The target is a DUF2441 domain-containing protein from Alphaproteobacteria.

Target sequence: MSIYYHCAPIPLAPGSVICPGNFGRVIRQYEPNFGNYPMAFRERVLEDVRAAEFPEKPSRLAAIFLLPSYPVAEKYLEAPERRSLIMYEVETIQEPKLLHVGDWLMALPEDDQAYFDGMSEFARQYWQGQSLDVYHQEILVDVPVRVLRARTANASRLPGMSL

Starting minibinder sequence: MSPEERAKKRADAYLLLKDHSALYREWSEQGKLSEEDKAKMQARLPKIREFASQFYTPEEIEEIANL

In silico complex, binder last:
Amino acid sequence: MSIYYHCAPIPLAPGSVICPGNFGRVIRQYEPNFGNYPMAFRERVLEDVRAAEFPEKPSRLAAIFLLPSYPVAEKYLEAPERRSLIMYEVETIQEPKLLHVGDWLMALPEDDQAYFDGMSEFARQYWQGQSLDVYHQEILVDVPVRVLRARTANASRLPGMSL
Amino acid sequence: MSPEERAKKRADAYLLLKDHSALYREWSEQGKLSEEDKAKMQARLPKIREFASQFYTPEEIEEIANL
Repeated sequence: MSIYYHCAPIPLAPGSVICPGNFGRVIRQYEPNFGNYPMAFRERVLEDVRAAEFPEKPSRLAAIFLLPSYPVAEKYLEAPERRSLIMYEVETIQEPKLLHVGDWLMALPEDDQAYFDGMSEFARQYWQGQSLDVYHQEILVDVPVRVLRARTANASRLPGMSL
Repeated sequence: MSPEERAKKRADAYLLLKDHSALYREWSEQGKLSEEDKAKMQARLPKIREFASQFYTPEEIEEIANL
């Protein structure tokens, strides 16, 4: 039994179960346009590199994404587009058969050049577990997690409370 | 280029060509890709095909692009 963190946009009661595969569903539902193309292409390359060279690793398209610690989850929520997410402390329901610790910075394209000269190599480094920053680590598991509690912002950290 | 480096780049060219072509085909078949976005994605093909041509014949390139 391991304790991790998961950020989600909806209220979940303690005891709620979150099943793997939500990210894969989102990727499959991407609106076809050039703005979404880099992400969609990246995920295909990541999955193909995994299947060919790292078959013992969980697929990003079938896994659930977790964060390893409260400080990492807190840093994750600092991005403006994530500020509305709710942080949950979660536990794995059973021992994962497949688990990966990766750095999601290794999977980001820097520009168009990354699709020709570097995308497969960045994918390979991601699956090797190379890390540029501990605060960008993510954990992929192939088993459901149970919500233990919501970890709302500390009351002492709220603007009205700390002033 | 070492034989190991060449094998790695050959594998990279295979995956990039396959994945770009499949994504473009799938999105084009959905009928939602604007002509502007088709042109932007199509503009990527010559570079991917040029990279692949270092490692694959024209016949192999067409085969991979249709996977």

All structures and binding outcomes here are computed predictions that await experimental testing.

## Round 1

Binder L16 touches target F41, while binder L23 sits against target Y37, A40, F41 and R44. Would L16F+L23M make the complex more or less stable?

Much less stable, by prediction, with no reliable binding pose. Neither substitution can be blamed individually, and the starting design remains the current lead.

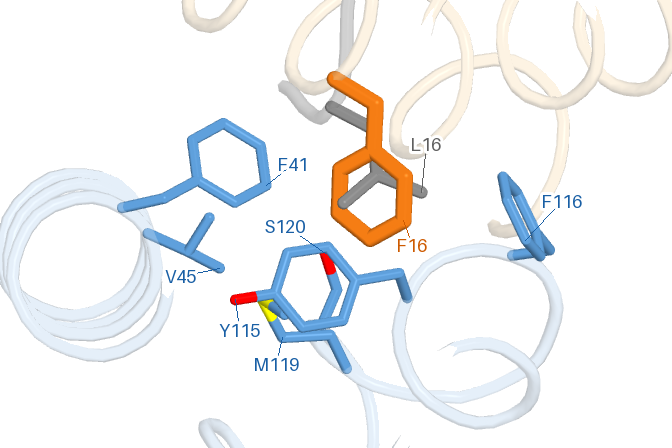
L16F with target F41 and F116, showing the old side chain in gray, the new in orange and target residues in blue. Throughout, dashed lines are the polar contacts of just the one model drawn; the discussion ignores those that don't recur across predictions.

## Round 2

Binder D19 touches target F41, R44 and V45, close to the like charge of D48. Would D19Y improve the binder?

Probably not; predicted binding is about unchanged, and the substitution is dropped. Tyrosine hydrogen-bonds to target D48, while binder D12 gains backbone hydrogen bonds but loses its salt bridge to target R124. These effects may cancel.

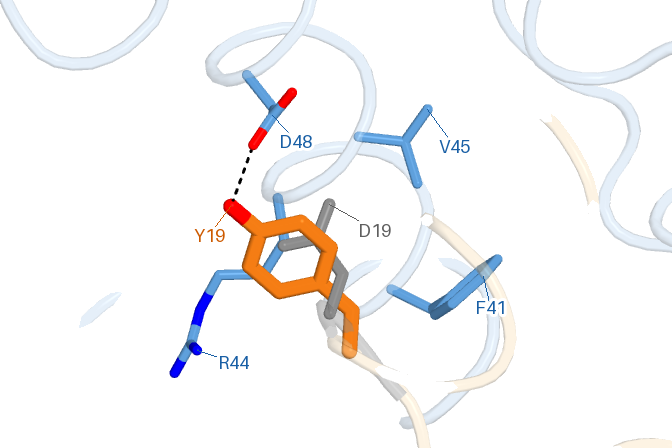
D19Y with target F41, R44, V45 and D48.

## Round 3

Binder W27 lies across target P32, N33, N36, Y37 and A40; binder R44 meets target Y115 and F116. How well is W27Y+R44Y expected to bind?

Far less well than the current lead. The binder relocates, its new tyrosines hydrogen-bonding to target E74 and S69, suggesting that at least one replaced residue anchors the original pose.

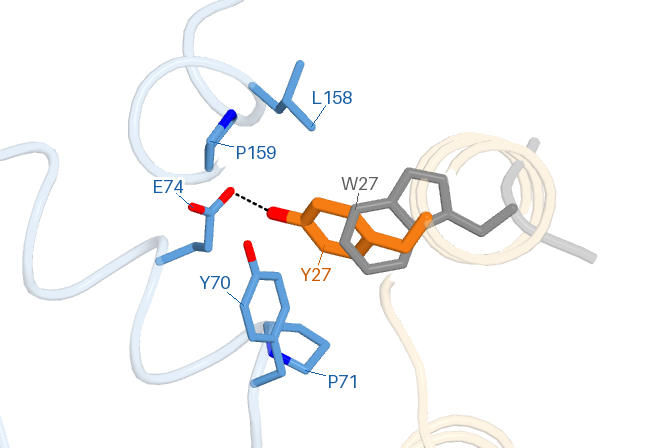
W27Y with target Y70, P71 and E74.

## Round 4

Binder D19 sits near target D48, and binder loop residue L33 touches target P32 and N33. True or false: D19Y+L33K and the current lead bind about equally?

False; predicted binding is far worse, without a credible pose. Since D19Y alone is neutral, the likely cause is lysine's charge replacing a nonpolar contact.

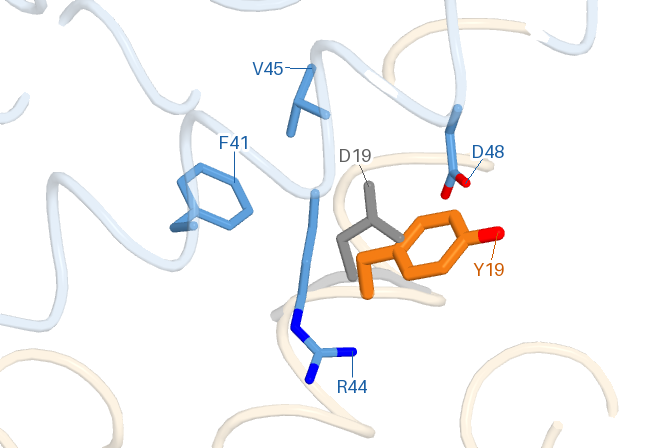
D19Y overlaid beside target F41, R44 and D48.

## Round 5

Binder D19 contacts target F41, R44 and V45; binder K40 leans on target F34. Is binding lost with D19M+K40R?

Yes, predicted binding falls sharply. No dependable structure emerges to show which substitution is responsible.

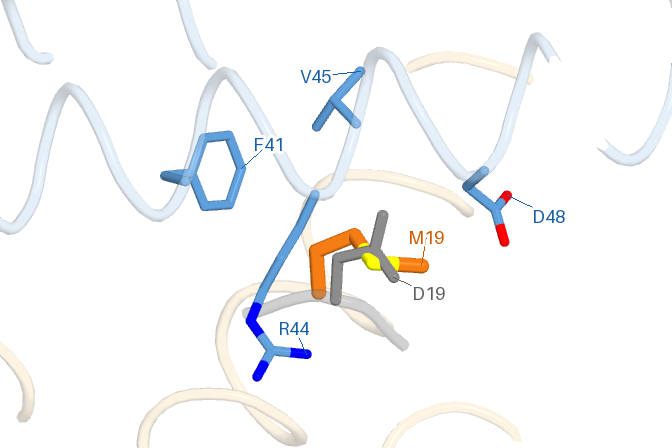
D19M with target F41, R44, V45 and D48.

## Round 6

Binder W27 covers the target patch around P32 and Y37; binder D37 touches target N33 and hydrogen-bonds to the F34 backbone. Would W27I+D37F raise or lower the complex's stability?

Predicted stability drops greatly, and the pose becomes uncertain. Isoleucine lacks tryptophan's broad face, and phenylalanine's side chain cannot keep the hydrogen bond; either loss could matter.

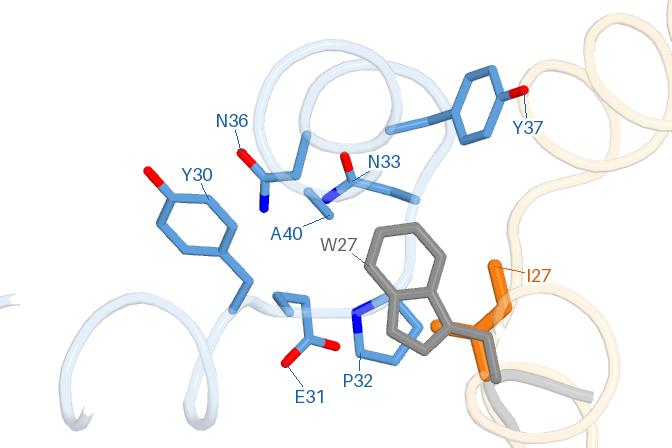
W27I overlaid beside target P32, N33 and Y37.

## Round 7

Binder L16 rests on target F41. Would L16M make a better binder?

Probably not; predicted binding is worse. Methionine only grazes target F41 and F116, so its longer, flexible chain may fit this space poorly.

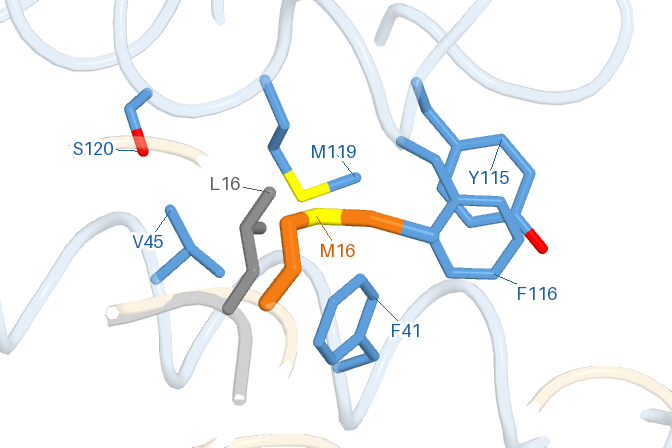
L16M with target F41, F116 and M119.

## Round 8

Binder L15 touches target D48, with which binder K18 forms a salt bridge. How well does the binder hold on after L15V+K18E?

Far less well, according to the prediction, which finds no convincing pose. Glutamate probably repels target D48, though the shorter valine may also contribute.

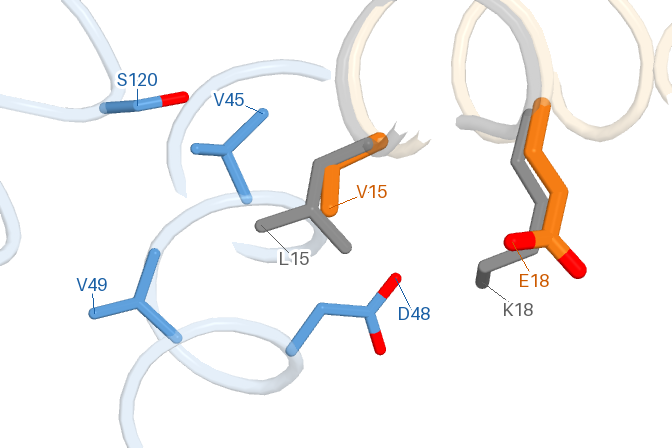
L15V+K18E overlaid beside target V45, D48 and V49.

## Round 9

Binder L16 and H20 both touch target F41, and H20 hydrogen-bonds to target Y37. Is it true that L16Y+H20I binds about as well as the current lead?

No, it is predicted to bind worse. Tyrosine gains hydrogen bonds to the target backbone at F116, M119 and S120, but isoleucine loses the bond to Y37. That loss, or tyrosine's bulk, may outweigh the gains.

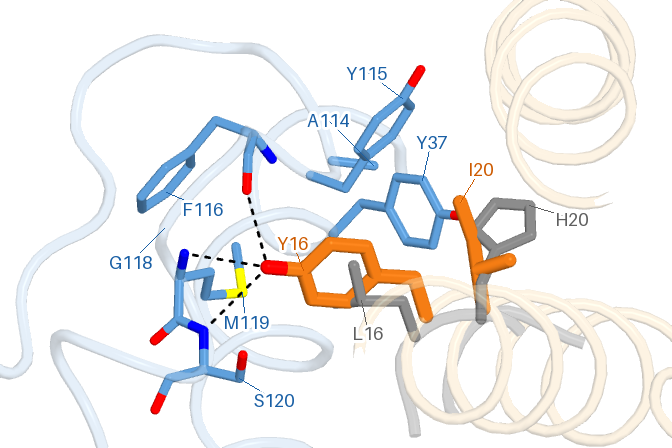
L16Y+H20I with target Y37, F116, M119 and S120.

## Round 10

Binder A22 only brushes target R44. Does A22W cost any binding?

Yes, the predicted decline is large, leaving no trustworthy pose. Tryptophan might crowd the interface edge, but the contacts do not establish this.

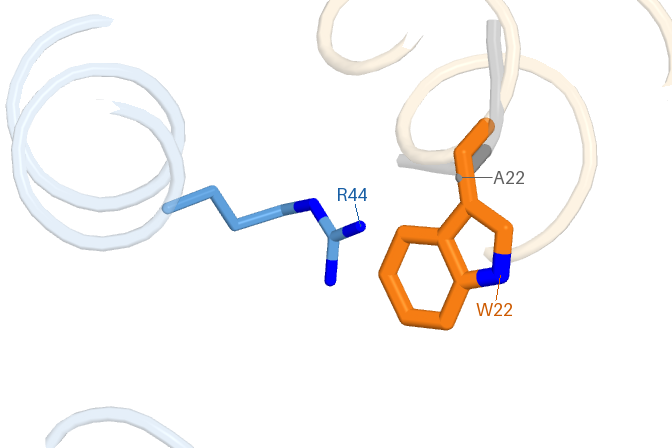
A22W with target R44.

## Round 11

Binder D12 touches target S120 and pairs with R124; binder L23 nestles among target Y37, A40, F41 and R44. Would the complex be more or less stable with D12T+L23I?

Much less stable in the prediction, with no settled pose. Losing the salt bridge is one possible cause, but the substitutions are not separated.

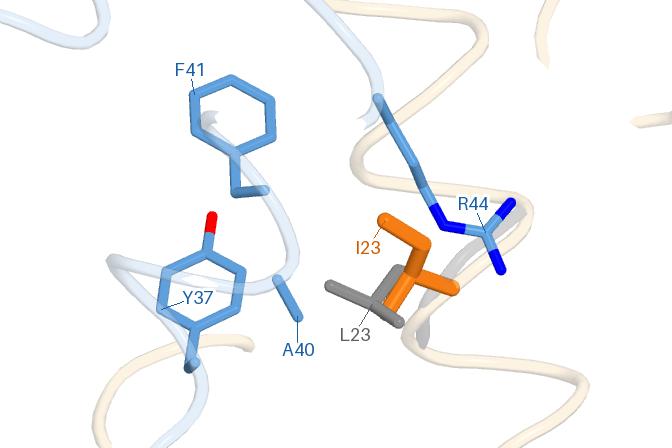
L23I overlaid beside target Y37, A40, F41 and R44.

## Round 12

Binder L23 occupies the patch formed by target Y37, A40, F41 and R44. Would L23M alone help?

Probably not; modelled binding weakens. Methionine keeps the same neighbors, while binder K8 loses its salt bridge to target E121. A branched side chain may seat the helix better.

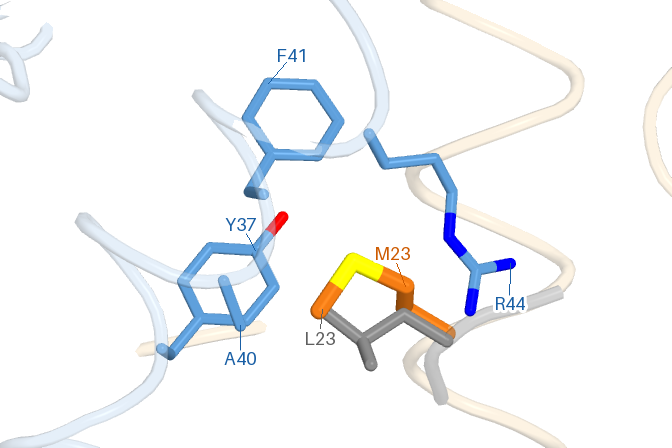
L23M with target Y37, A40, F41 and R44.

## Round 13

On the binder's second helix, K47 touches target F116, while F51 makes no consistent target contact. How well does K47R+F51M bind?

It is predicted to bind better and becomes the current lead. Arginine reaches target Q113 and forms a salt bridge with D117, a plausible source of the gain. Binder M51 has no consistent contact here but could help indirectly.

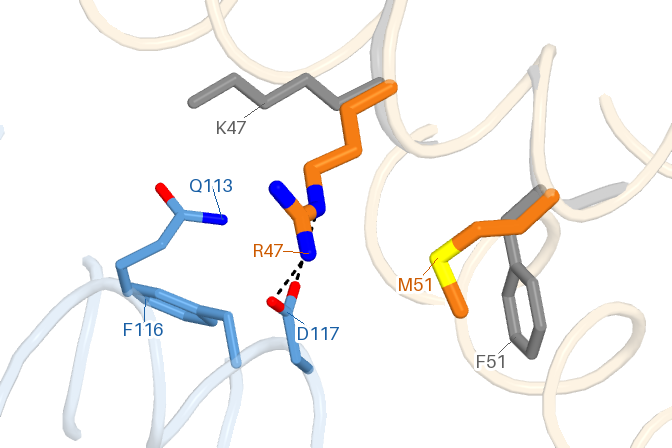
K47R+F51M with target Q113, F116 and D117.

## Round 14

Binder H20 rests against target Y37 and hydrogen-bonds to it. True or false: H20R leaves binding about the same?

False; computed binding is far worse. The binder adopts another pose, with arginine pairing with target D103 and touching L132. A long, charged side chain apparently cannot replace histidine beside target Y37.

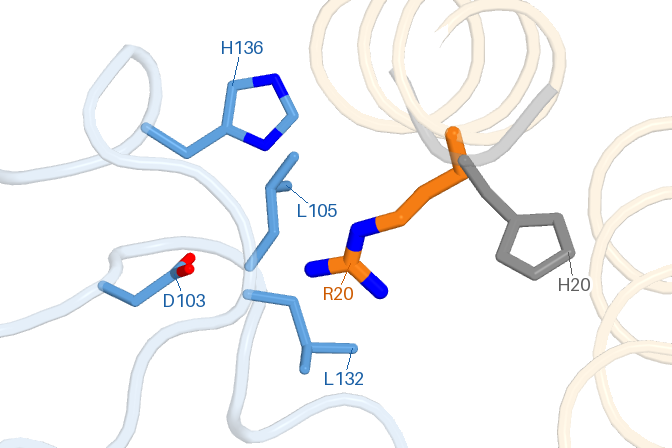
H20R with target D103 and L132.

## Round 15

Binder E26 forms a salt bridge with target R44, and binder D37 hydrogen-bonds to the backbone of target F34. Is binding lost with E26F+D37N?

Yes, predicted binding declines steeply, and no clear pose remains. Both substitutions remove a negative charge from a polar contact, so either could be responsible.

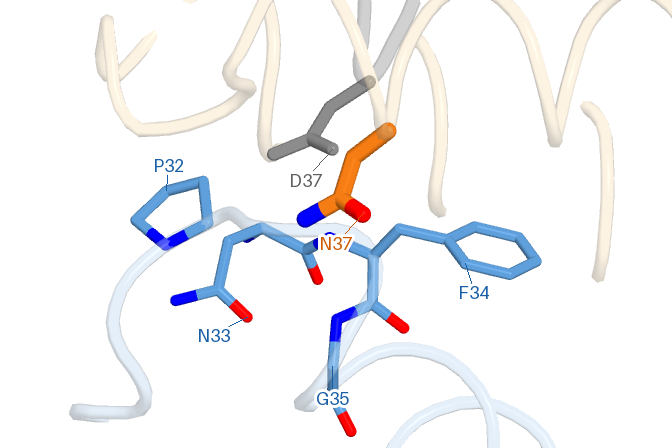
D37N overlaid beside target N33, F34 and G35.

## Round 16

Binder L16 contacts target F41, and binder E26 pairs with target R44. Would L16F+E26N stabilize or destabilize the complex?

It is predicted to destabilize it. The binder moves, placing phenylalanine against target P71, V72, V134 and Y135, with asparagine just skimming S2. Added bulk or the missing salt bridge may disfavor the original site.

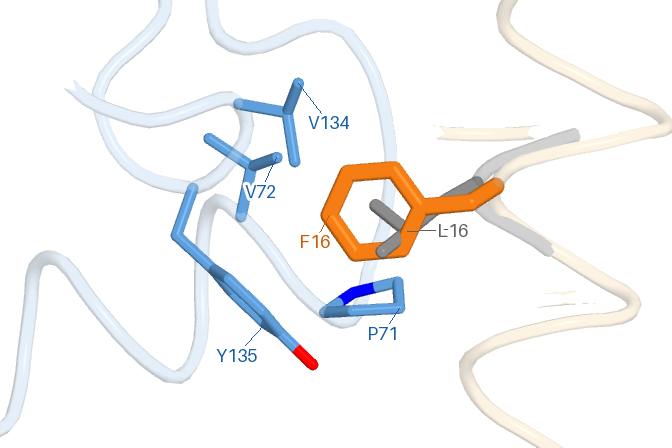
L16F with target P71, V72, V134 and Y135.

## Round 17

Binder D19 touches target F41, R44 and V45 near the negative D48; binder L23 meets target Y37, A40, F41 and R44. Would D19H+L23I improve the binder?

Probably, yes: predicted binding improves, making this the current lead. Histidine hydrogen-bonds to target D48 and isoleucine retains leucine's partners, although the binder's salt bridges to target E31 and D117 disappear. Relieving repulsion may help, but D19Y does that without benefit, so histidine's fit or the isoleucine probably matters too.

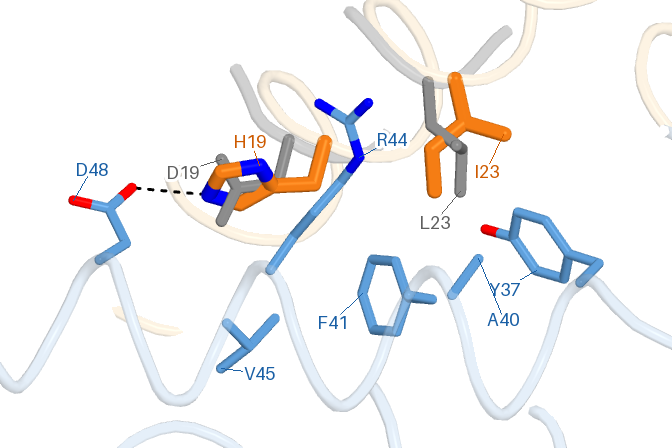
D19H+L23I with target Y37, F41, R44 and D48.

## Round 18

Binder Q30 makes glancing contact with target P32. After Q30V, how well does the design bind?

About as well as before, by prediction, so the current lead stays. Valine also hardly reaches target P32, suggesting that little depends on this side chain.

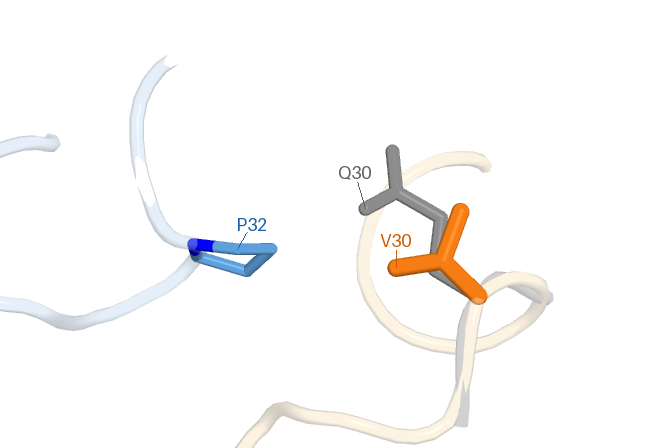
Q30V with target P32.

## Round 19

Binder L16 now touches target F41, F116 and M119. True or false: L16A and the current lead bind about equally?

False; the variant is predicted to bind better and is kept. Alanine touches only target F116, while binder K8 gains a salt bridge to target E121. A small residue may let the helix settle better, consistent with the setbacks for variants carrying methionine, phenylalanine or tyrosine here.

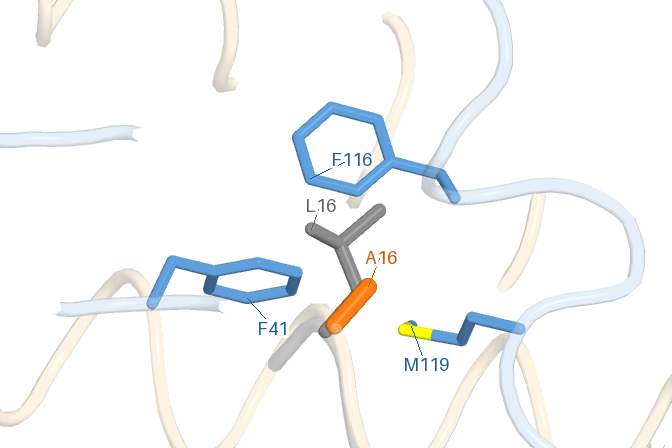
L16A with target F41, F116 and M119.

## What the predictions favor

The best design carries L16A+D19H+L23I+K47R+F51M and is predicted to bind far better than the start, with a confidently modelled interface.

Final sequence: MSPEERAKKRADAYLALKHHSAIYREWSEQGKLSEEDKAKMQARLPRIREMASQFYTPEEIEEIANL

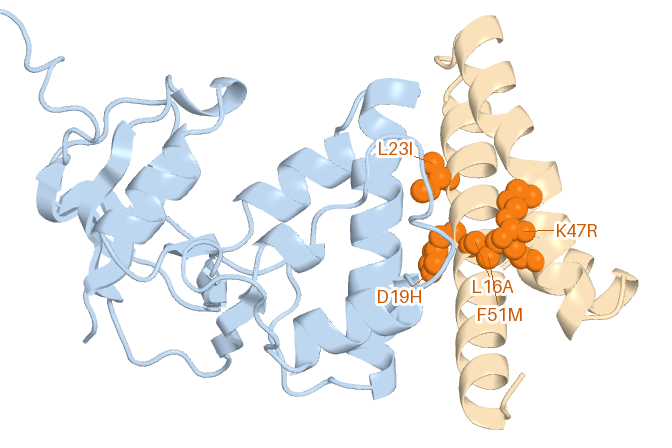
The final complex, with the target pale blue, the binder pale orange and substituted side chains as orange spheres.

The predictions favor a first helix that fits closely along target Y37, F41 and their neighbors. On the binder, that means small A16, hydrogen-bonding H19 and H20, branched nonpolar I23 and a broad aromatic W27, though H19 and I23 show their benefit only as a pair.

Around this center, they favor keeping complementary charges: binder K8, K18 and E26 opposite target E121, D48 and R44, respectively. Binder D12 and D37 supply hydrogen bonds to the target backbone. On the second helix, binder K40, M41 and R44 cover target F34, while binder R44, I48 and M51 lie against target F116. Binder R47 arrives together with M51, but its salt bridge does not persist.

The predictions disfavor extra bulk at binder positions 16 and 22, arginine at 20, methionine at 23 and probably lysine at 33. Variants replacing binder D12, K18, E26, W27 or D37 also fare worse, though always with a second substitution. More contacts do not guarantee better predicted binding: at position 16, the smallest side chain tried does best.